User: The target is an HTH merR-type domain-containing protein from Cyanophyceae, and the binder is a nanobody.

Target sequence: MAPQVIQANGHTLQELAWRLSTVRRKRVPIRTLRWWIEQLHMEPNEYGLYDDSDLALLISLVLFLKRCRSVAKFKTLLLQELETHAP

Starting nanobody: EVQLAESGGGLVEPGGSLRLSCAASGRMDGIVLMGWGRQAPGKQRELVATITFFDDTYYVDSVKGRFTISRDNAKNTVYLQMNSLKPEDTAVYYCNALQLYPGFTRRISWGQGTQVTVSS

Modelled complex:
């Protein structure tokens, strides 16, 4: 019996880089992607896969970086948004 | 939890148009993007279009130029205008929202889905 398709619902680093390169319209090196992942505190599952919430946030970062080339600024603005709407 | 209510799906001929709506309600703290995904029979759900808190937009390549995501003044309702529909667009379309919390803990929430069928 095949295991559940948990791996089929995730993204490898290579898949993330490819998709983010399409969003960026410029290649995203794996080293850069790993740094972004670290900055955003993303953790892969036990098979090394990232989920759609990880992908969605990385897409938001890539889009932001087109306008402002600072990951630190992205994080600051997101944290400010969270404070405004936090319980 | 955030609650997402989709509407606007239906049956349409190839080349036609539909407009999907998604209203967010409930606990909406920390929403930093909203968007749409879709799932065709036998396939994984894929992200289709996203609009961020910064008003940046993303589209998967297969819909670029044909679909437009937008939101209203309150940022709690998003729309997907789908033009030039093709049979390949047939799927259940799900609204989504990504919530972030301190420490970058995150949750993506999905609505119940609305069926879009493109068939002659």
């Amino acid at each position: 019996m095949a295991p559940q398709v948990i791996q089929a619902n995730g993204h490898t680093l290579q898949e993330l880089a490819w998709r983010l390169s399409t969003v960026r319209r410029k290649r995203v090196p794996i080293r850069t992607l790993r740094w972004w992942i670290e900055q955003l505190h993303m953790e892969p599952n036990e098979y090394g896969l990232y989920d759609d919430s990880d992908l969605a946030l990385l897409i938001s970062l890539v889009l932001f970086l087109k306008r402002c080339r600072s990951v630190a600024k992205f994080k600051t603005l997101l944290l400010q948004e969270l404070e405004t709407h936090a319980p | 939890e955030v609650q997402l209510a989709e509407s606007g799906g239906g049956l349409v001929e190839p080349g036609g148009s539909l407009r999907l709506s998604c209203a967010a309600s409930g606990r909406m703290d920390g929403i930093v993007l909203m968007g749409w995904g879709r799932q065709a029979p036998g396939k994984q759900r894929e992200l289709v279009a996203t609009i961020t808190f910064f008003d940046d937009t993303y589209y998967v390549d297969s819909v670029k130029g044909r679909f437009t995501i937008s939101r209203d003044n309150a940022k709690n309702t998003v729309y997907l205008q789908m033009n030039s529909l093709k049979p390949e667009d047939t799927a259940v379309y799900y609204c989504n929202a990504l919530q972030l919390y301190p420490g970058f803990t995150r949750r993506i929430s999905w609505g119940q889905g609305t069926q879009v069928t493109v068939s002659s």

How does this design sit on the target?

Expert: It lies across a mostly helical surface. All structures and binding changes here are computed, with no confirmation by measurement. Numbering runs sequentially along each chain, without an antibody scheme.

In CDR3, Phe104 rests against target Leu40, His41, Lys75 and Leu79, while Arg106 forms a salt bridge with target Asp54. In CDR2, Phe54 meets target Phe64, Phe74 and Leu77, Asp56 pairs with target Arg67, and Tyr58 covers target Val23 and Ile59. CDR1 and the framework add further contacts.

User: Does the T52I/L100I/Y101S variant enhance binding?

Expert: No, it reduces predicted binding. Ile100 keeps target Leu82 but trades Leu78 for Leu57. Ile52 still meets target Ser60, and position 101 stays peripheral. Binder Phe54 also loses target Phe64 and Phe74, so poorer hydrophobic packing may be responsible, though no single swap can be blamed.

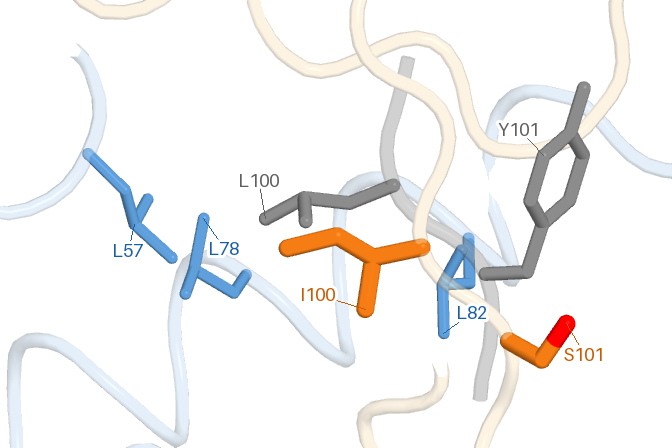
L100I/Y101S near target Leu57, Leu78 and Leu82, with old side chains gray, new ones orange and target residues blue. Each close-up shows one of several predicted models, with close polar atoms joined by dashes; the text counts only contacts that most of the models share.

User: What is the predicted consequence of Y58D?

Expert: None. Aspartate keeps the tyrosine's contacts with target Val23 and Ile59 and adds a salt bridge to Arg19. The charge pair may offset the loss of the ring.

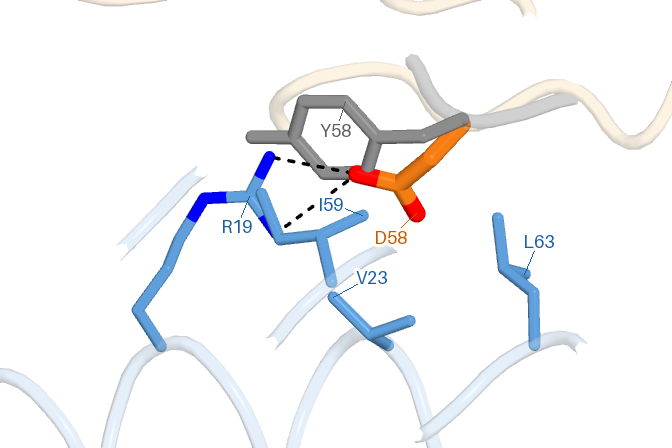
Y58D beside target Arg19, Val23 and Ile59.

User: Does the nanobody bind better with Q99E/F104L?

Expert: No, it is predicted to bind about the same. Position 99 has no lasting contact either way. Leu104 holds target Leu40, His41 and Leu79 while giving up Lys75, suggesting that a smaller hydrophobic side chain can serve here.

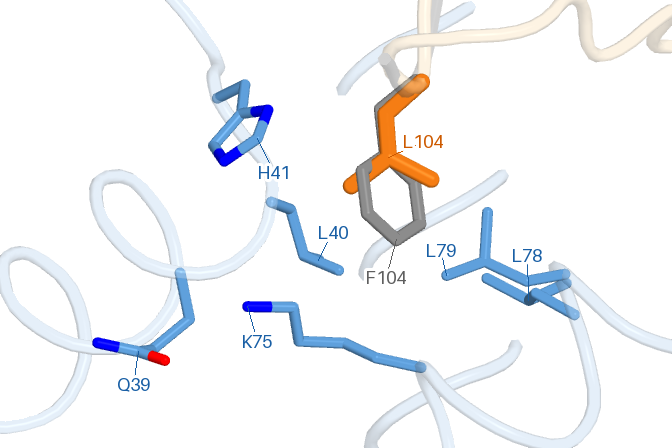
F104L among target Leu40, His41, Lys75 and Leu79.

User: If I31Y/Y58L/R106I were the only difference from the running best, would binding remain the same?

Expert: No, it would be expected to fall sharply. Ile106 touches target Ser53 and Leu57 but loses Met42 and the salt bridge to Asp54. Leu58 keeps the tyrosine's partners, and Tyr31 finds no stable contact. Leaving the target's aspartate unpaired is a plausible cost, although the swaps are not separated.

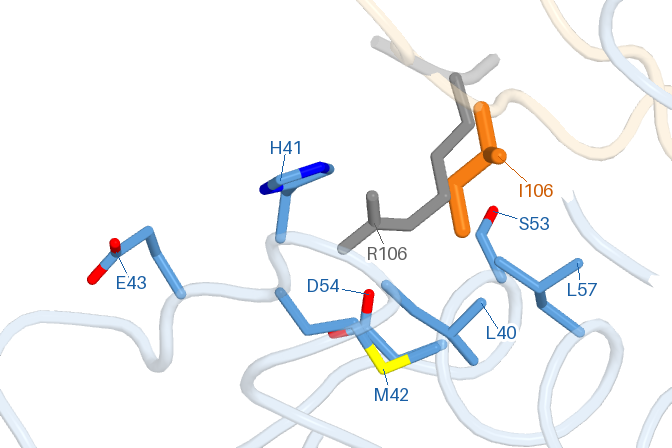
R106I near target Met42, Ser53, Asp54 and Leu57.

User: Is F104Q predicted to bind more strongly?

Expert: No, it appears to bind more weakly. Glutamine retains only target His41, losing Leu40, Lys75 and Leu79. Since leucine seems tolerated here, this patch probably needs a nonpolar surface that an amide cannot supply.

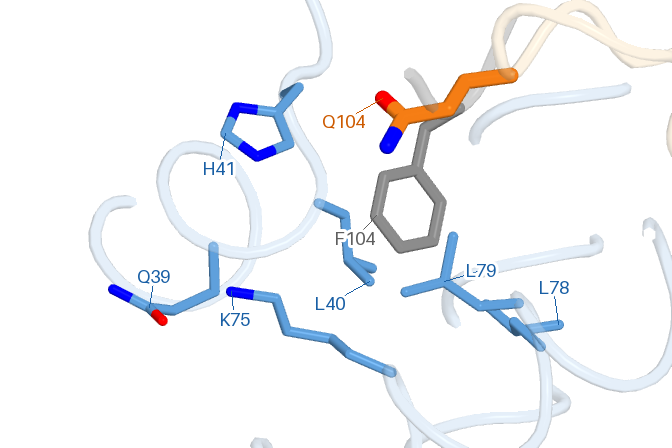
F104Q among target Leu40, His41, Lys75 and Leu79.

User: After G30A/Y58R, does the binder attach better than before?

Expert: No, it is modelled as attaching less well. Ala30 gains packing against target Glu81 and Leu82, but Arg58 keeps target Val23 and loses Ile59. A positive charge may sit poorly on this hydrophobic patch near target Arg19.

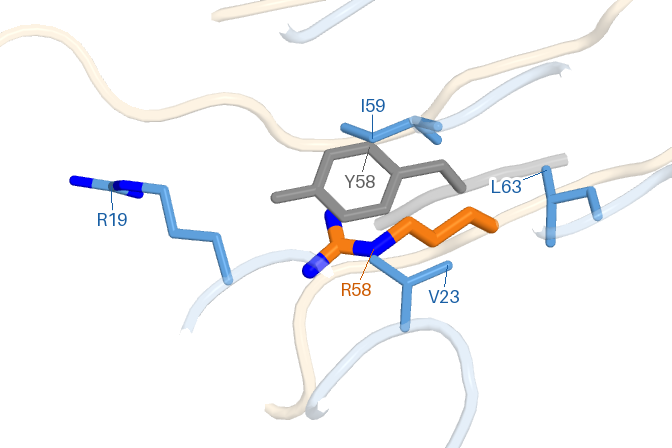
Y58R beside target Arg19, Val23 and Ile59.

User: Does R27Q/G103F/R106E enhance binding?

Expert: No, it greatly reduces predicted binding, and the nanobody cannot be placed reliably, so its new contacts are unknown. Glu106 would put a negative charge where arginine pairs with target Asp54, and Phe103 adds bulk where glycine grazes target His41. Either could hurt. The original Arg27 has no stable contact to lose.

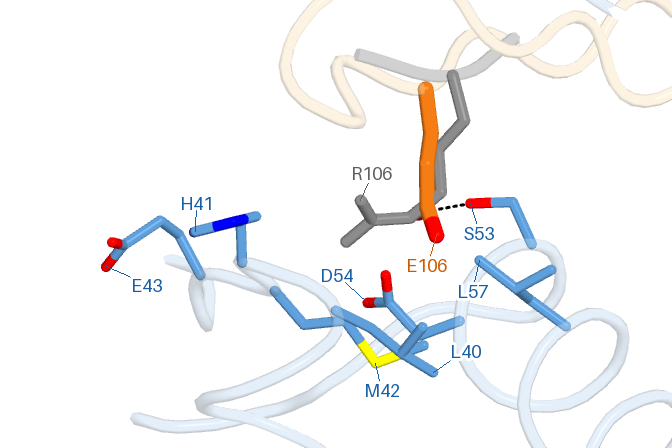
R106E with target Met42, Ser53 and Asp54.

User: What verdict describes the expected binding change with F53W/Y101F/P102K?

Expert: None. Trp53 leans on target Glu81 just as phenylalanine does. Phe101 still only brushes target Leu82, and Lys102 loses the proline's faint contact there. These positions seem tolerant because they engage the target lightly.

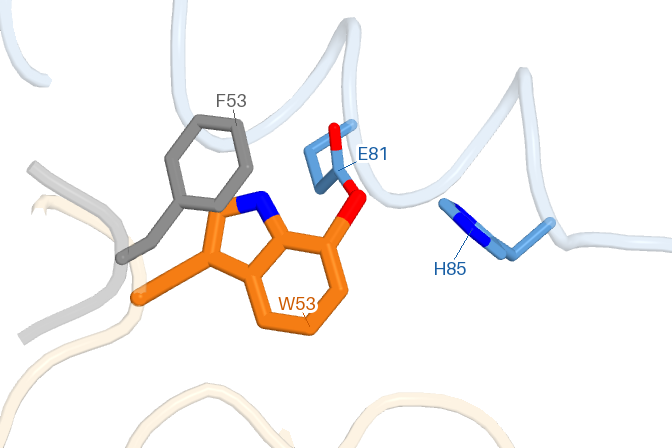
F53W beside target Glu81 and His85.

User: Is binding better with V32I?

Expert: No, it is computed to be about the same. Both side chains rest on target Leu78, and the extra carbon finds no new partner. The starting design remains the running best.

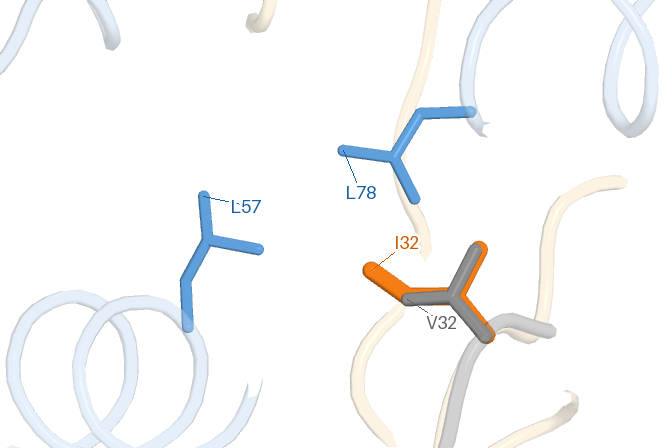
V32I near target Leu57 and Leu78.

User: With G30V/R106H as the only difference, would binding stay the same?

Expert: No, it is predicted to increase, and this becomes the running best. Val30 packs against target Glu81 and Leu82, where glycine hardly reaches the helix. His106 keeps target Met42 and Ser53, adds Leu57, and replaces the salt bridge to Asp54 with a hydrogen bond.

The pose shifts too: binder Phe54 gains target Leu78, and binder Tyr58 moves from target Ile59 to Leu63. More packing with a polar partnership preserved could explain the gain, but neither swap is isolated.

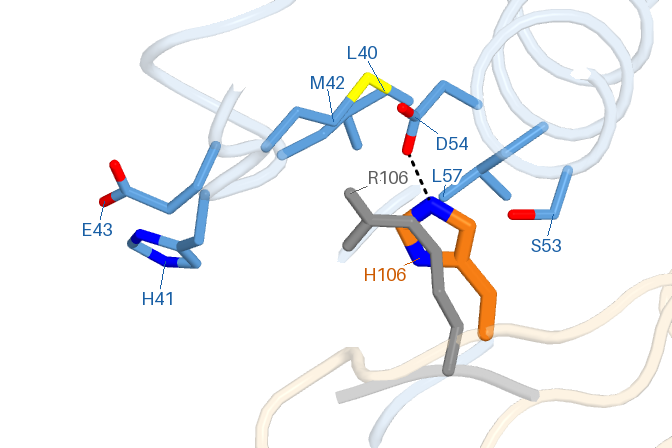
R106H near target Met42, Ser53, Asp54 and Leu57.

User: On that background, is M28T/F54L/F104L predicted to bind more strongly?

Expert: No, it appears comparable and is not kept. Leu54 retains target Phe64 and Leu77 but loses Phe74 and Leu78. Leu104 drops target Lys75 and Leu78 while gaining His41, and Thr28 loses a marginal touch on target His85. In the shifted pose, binder Val30 loses its packing, but new contacts from binder Asp29 and Leu47 may compensate.

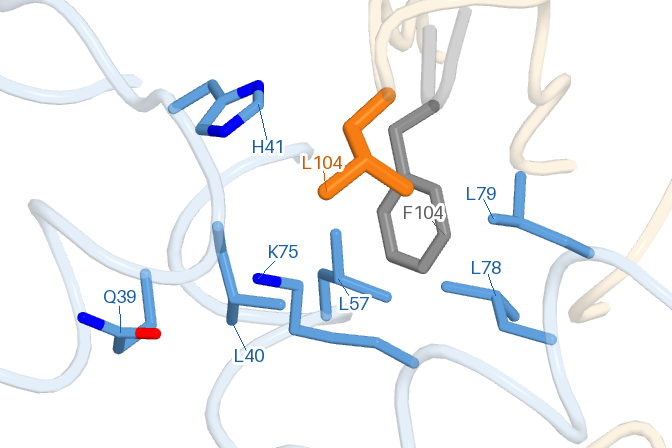
F104L among target Leu40, His41, Leu78 and Leu79.

User: Does the binder attach better after M28V/V30G/H106R?

Expert: No, it is expected to attach less well. Gly30 gives up the packing on target Glu81 and Leu82, while Arg106 regains the salt bridge to target Asp54 but loses Leu57. Val28 makes no lasting contact. This largely undoes the earlier change and supports keeping binder Val30 and His106 together.

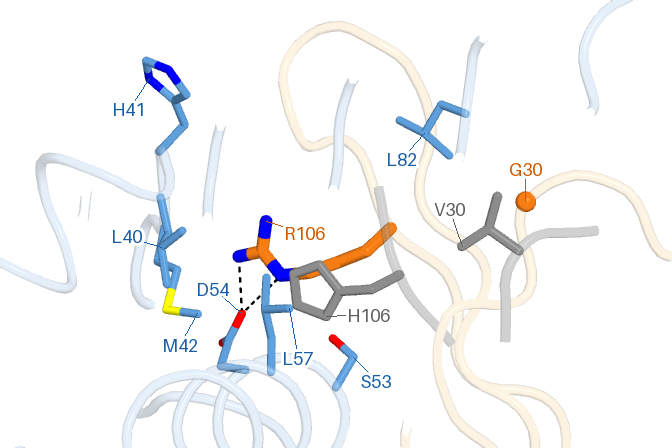
H106R/V30G with target Asp54, Leu57 and Leu82.

User: Does F53Y/L98F/Y101M enhance binding?

Expert: No, predicted binding drops steeply. Tyr53 adds a hydrogen bond to target Glu81, Met101 stays peripheral, and Phe98 keeps the leucine's partners, target Ser53, Ala56 and Leu57. Binder His106 loses target Leu57, perhaps through crowding by the new ring, but the contacts do not fully explain so large a drop.

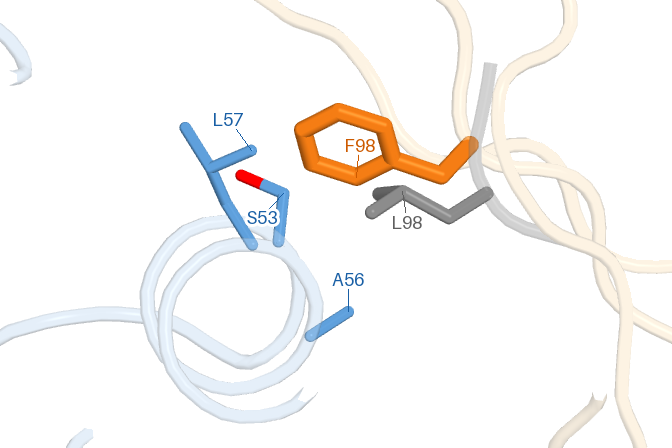
L98F against target Ser53, Ala56 and Leu57.

User: What is the computed effect of I108L?

Expert: Improvement. Leu108 joins the running best. Both isomers touch target Asp52 and Ser53, so the partners alone do not explain it. Leucine branches farther from the backbone and may fit this surface more comfortably.

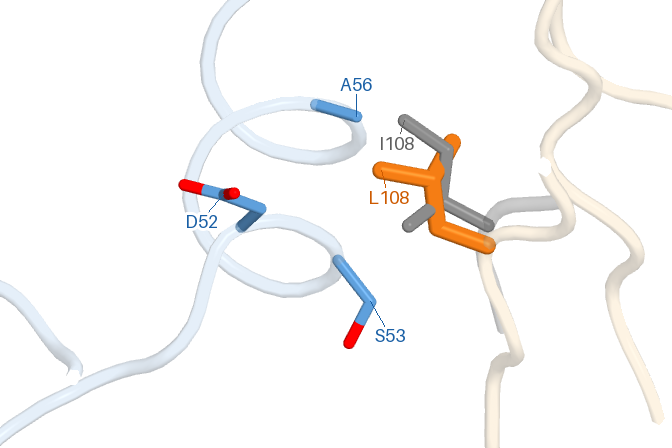
I108L beside target Asp52, Ser53 and Ala56.

User: Does the nanobody bind better with Y58N/L98M/G103V?

Expert: No, the prediction is far worse. Met98 loses target Ser53, although Asn58 adds target Ile59 and Val103 settles against target His41. As the pose shifts, binder Phe54 loses target Leu78 and binder Asp56 loses its packing on target Arg67. Replacing a flexible glycine might distort CDR3, but any of these swaps could contribute.

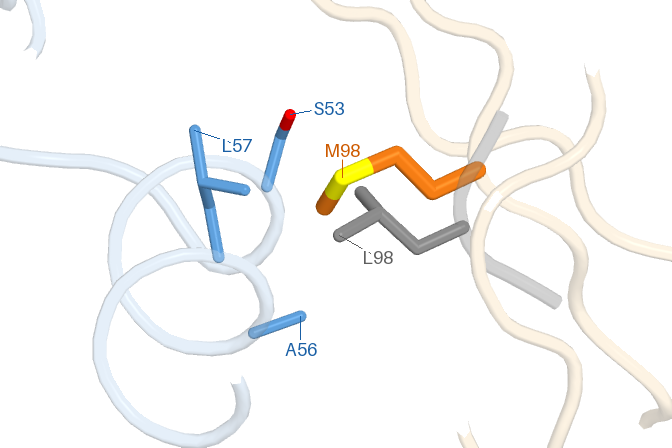
L98M against target Ser53, Ala56 and Leu57.

User: If only Y58D/Y101F separated a variant from the running best, would binding be unchanged?

Expert: No, it would be expected to decrease. Asp58 keeps target Val23 and Leu63, and Phe101 still grazes target Leu82. Unlike in the earlier Y58D variant, no salt bridge forms with target Arg19, so the loss of the ring may go uncompensated.

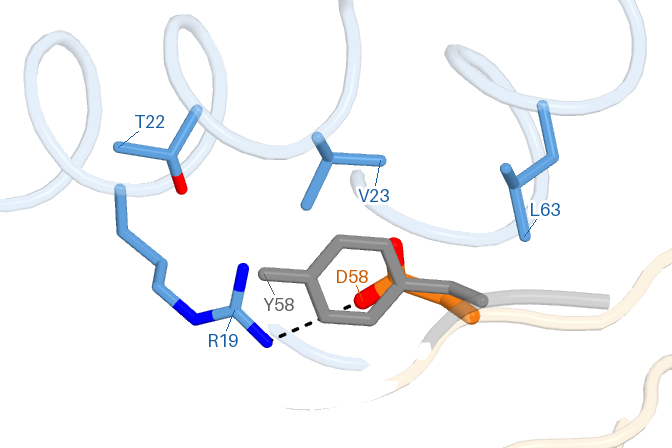
Y58D near target Arg19, Val23 and Leu63.

User: Is V32I/Y58K/G103F predicted to bind more strongly?

Expert: No, it appears to bind much more weakly, with no trustworthy placement from which to read contacts. Lys58 replaces a ring lying on target Val23 and Leu63 with a positive charge, and Phe103 adds bulk near target His41. Every variant replacing binder Gly103 so far fares badly, though always alongside other swaps.

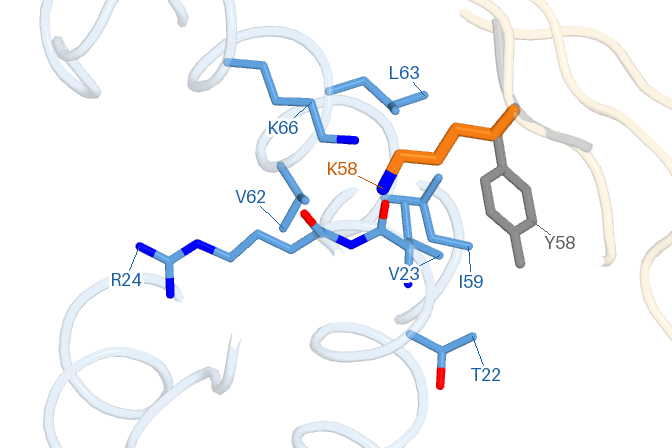
Y58K laid onto the earlier design's pose, near target Val23, Leu63 and Lys66.

User: After V32I/F54L/Y101F, does the binder attach better?

Expert: Yes, it is predicted to attach better, and all three swaps carry forward. Ile32 reaches target Leu78, whereas valine only skims Leu57 and Ser60. Leu54 keeps target Phe64 and Leu77 but releases Phe74 and Leu78, while binder Phe53 gains target Leu77. Phe101 remains peripheral.

Each swap also appears in an earlier variant without a gain, so the benefit may depend on their combination or on this background, perhaps through repacking around the target's leucines.

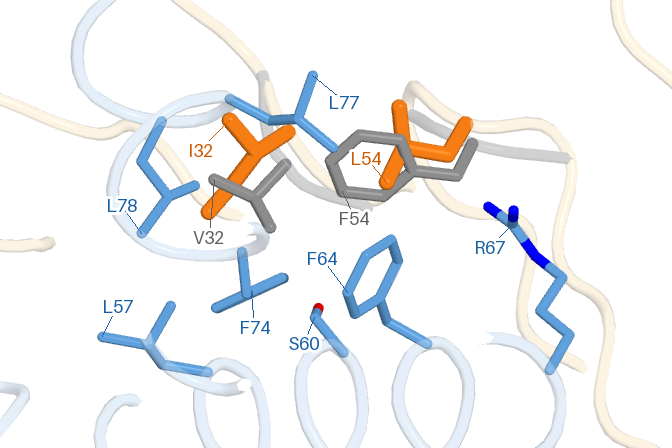
F54L/V32I among target Phe64, Phe74, Leu77 and Leu78.

User: Does L108F enhance binding?

Expert: No, it reduces predicted binding, so binder Leu108 stays. Phenylalanine keeps target Asp52 and Ser53 and adds Ala56. The contacts do not account for the decline, though a rigid ring may be too bulky for this partly polar surface.

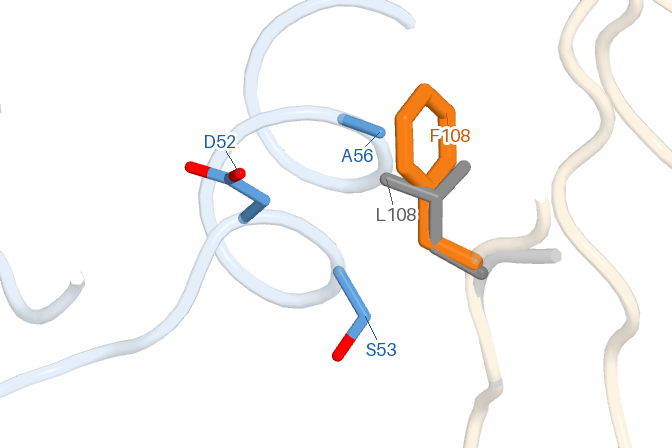
L108F beside target Asp52, Ser53 and Ala56.

User: Which design is best overall?

Expert: The one carrying G30V/V32I/F54L/Y101F/R106H/I108L. It is predicted to bind far better than the start, and its interface is modelled with confidence.

Final sequence: EVQLAESGGGLVEPGGSLRLSCAASGRMDVIILMGWGRQAPGKQRELVATITFLDDTYYVDSVKGRFTISRDNAKNTVYLQMNSLKPEDTAVYYCNALQLFPGFTHRLSWGQGTQVTVSS

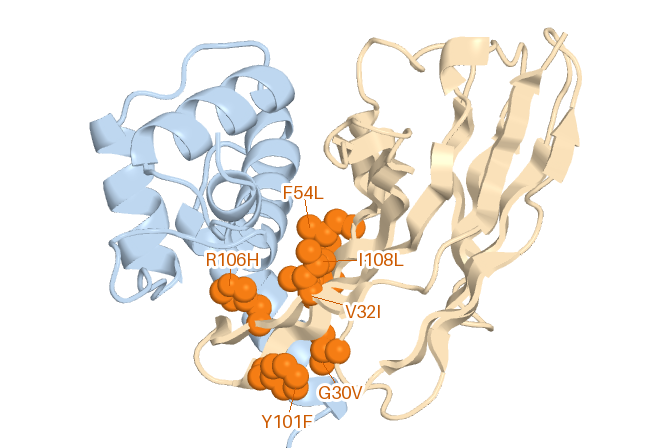
The final complex, with the target pale blue, the binder pale orange and side chains that differ from the start as orange spheres.

User: What does this target want from a binder?

Expert: The predictions favor well-fitted hydrophobic side chains along the target helix running through Leu77, Leu78 and Leu82, supplied by binder Val30, Ile32, Phe53, Leu54 and Leu100. Binder position 104 needs a nonpolar group against target Leu40 and Leu79, with phenylalanine retained and leucine apparently tolerated. Around target Ser53, leucine suits binder positions 98 and 108, and Tyr58 remains the preferred cover for target Val23 and Leu63.

They also favor partners for the target's charges. Binder His106 hydrogen-bonds to target Asp54 while packing nearby, and binder Asp56 and Asp61 pair with target Arg67 and Arg25, although no swap tests those two.

The clearest things to avoid are a polar amide at binder position 104 and a bulky ring at 108. With less certainty, because the swaps come in groups, the predictions also favor keeping binder Gly103 and Leu98, avoiding positive charge at 58, and avoiding an acidic or purely aliphatic side chain at 106.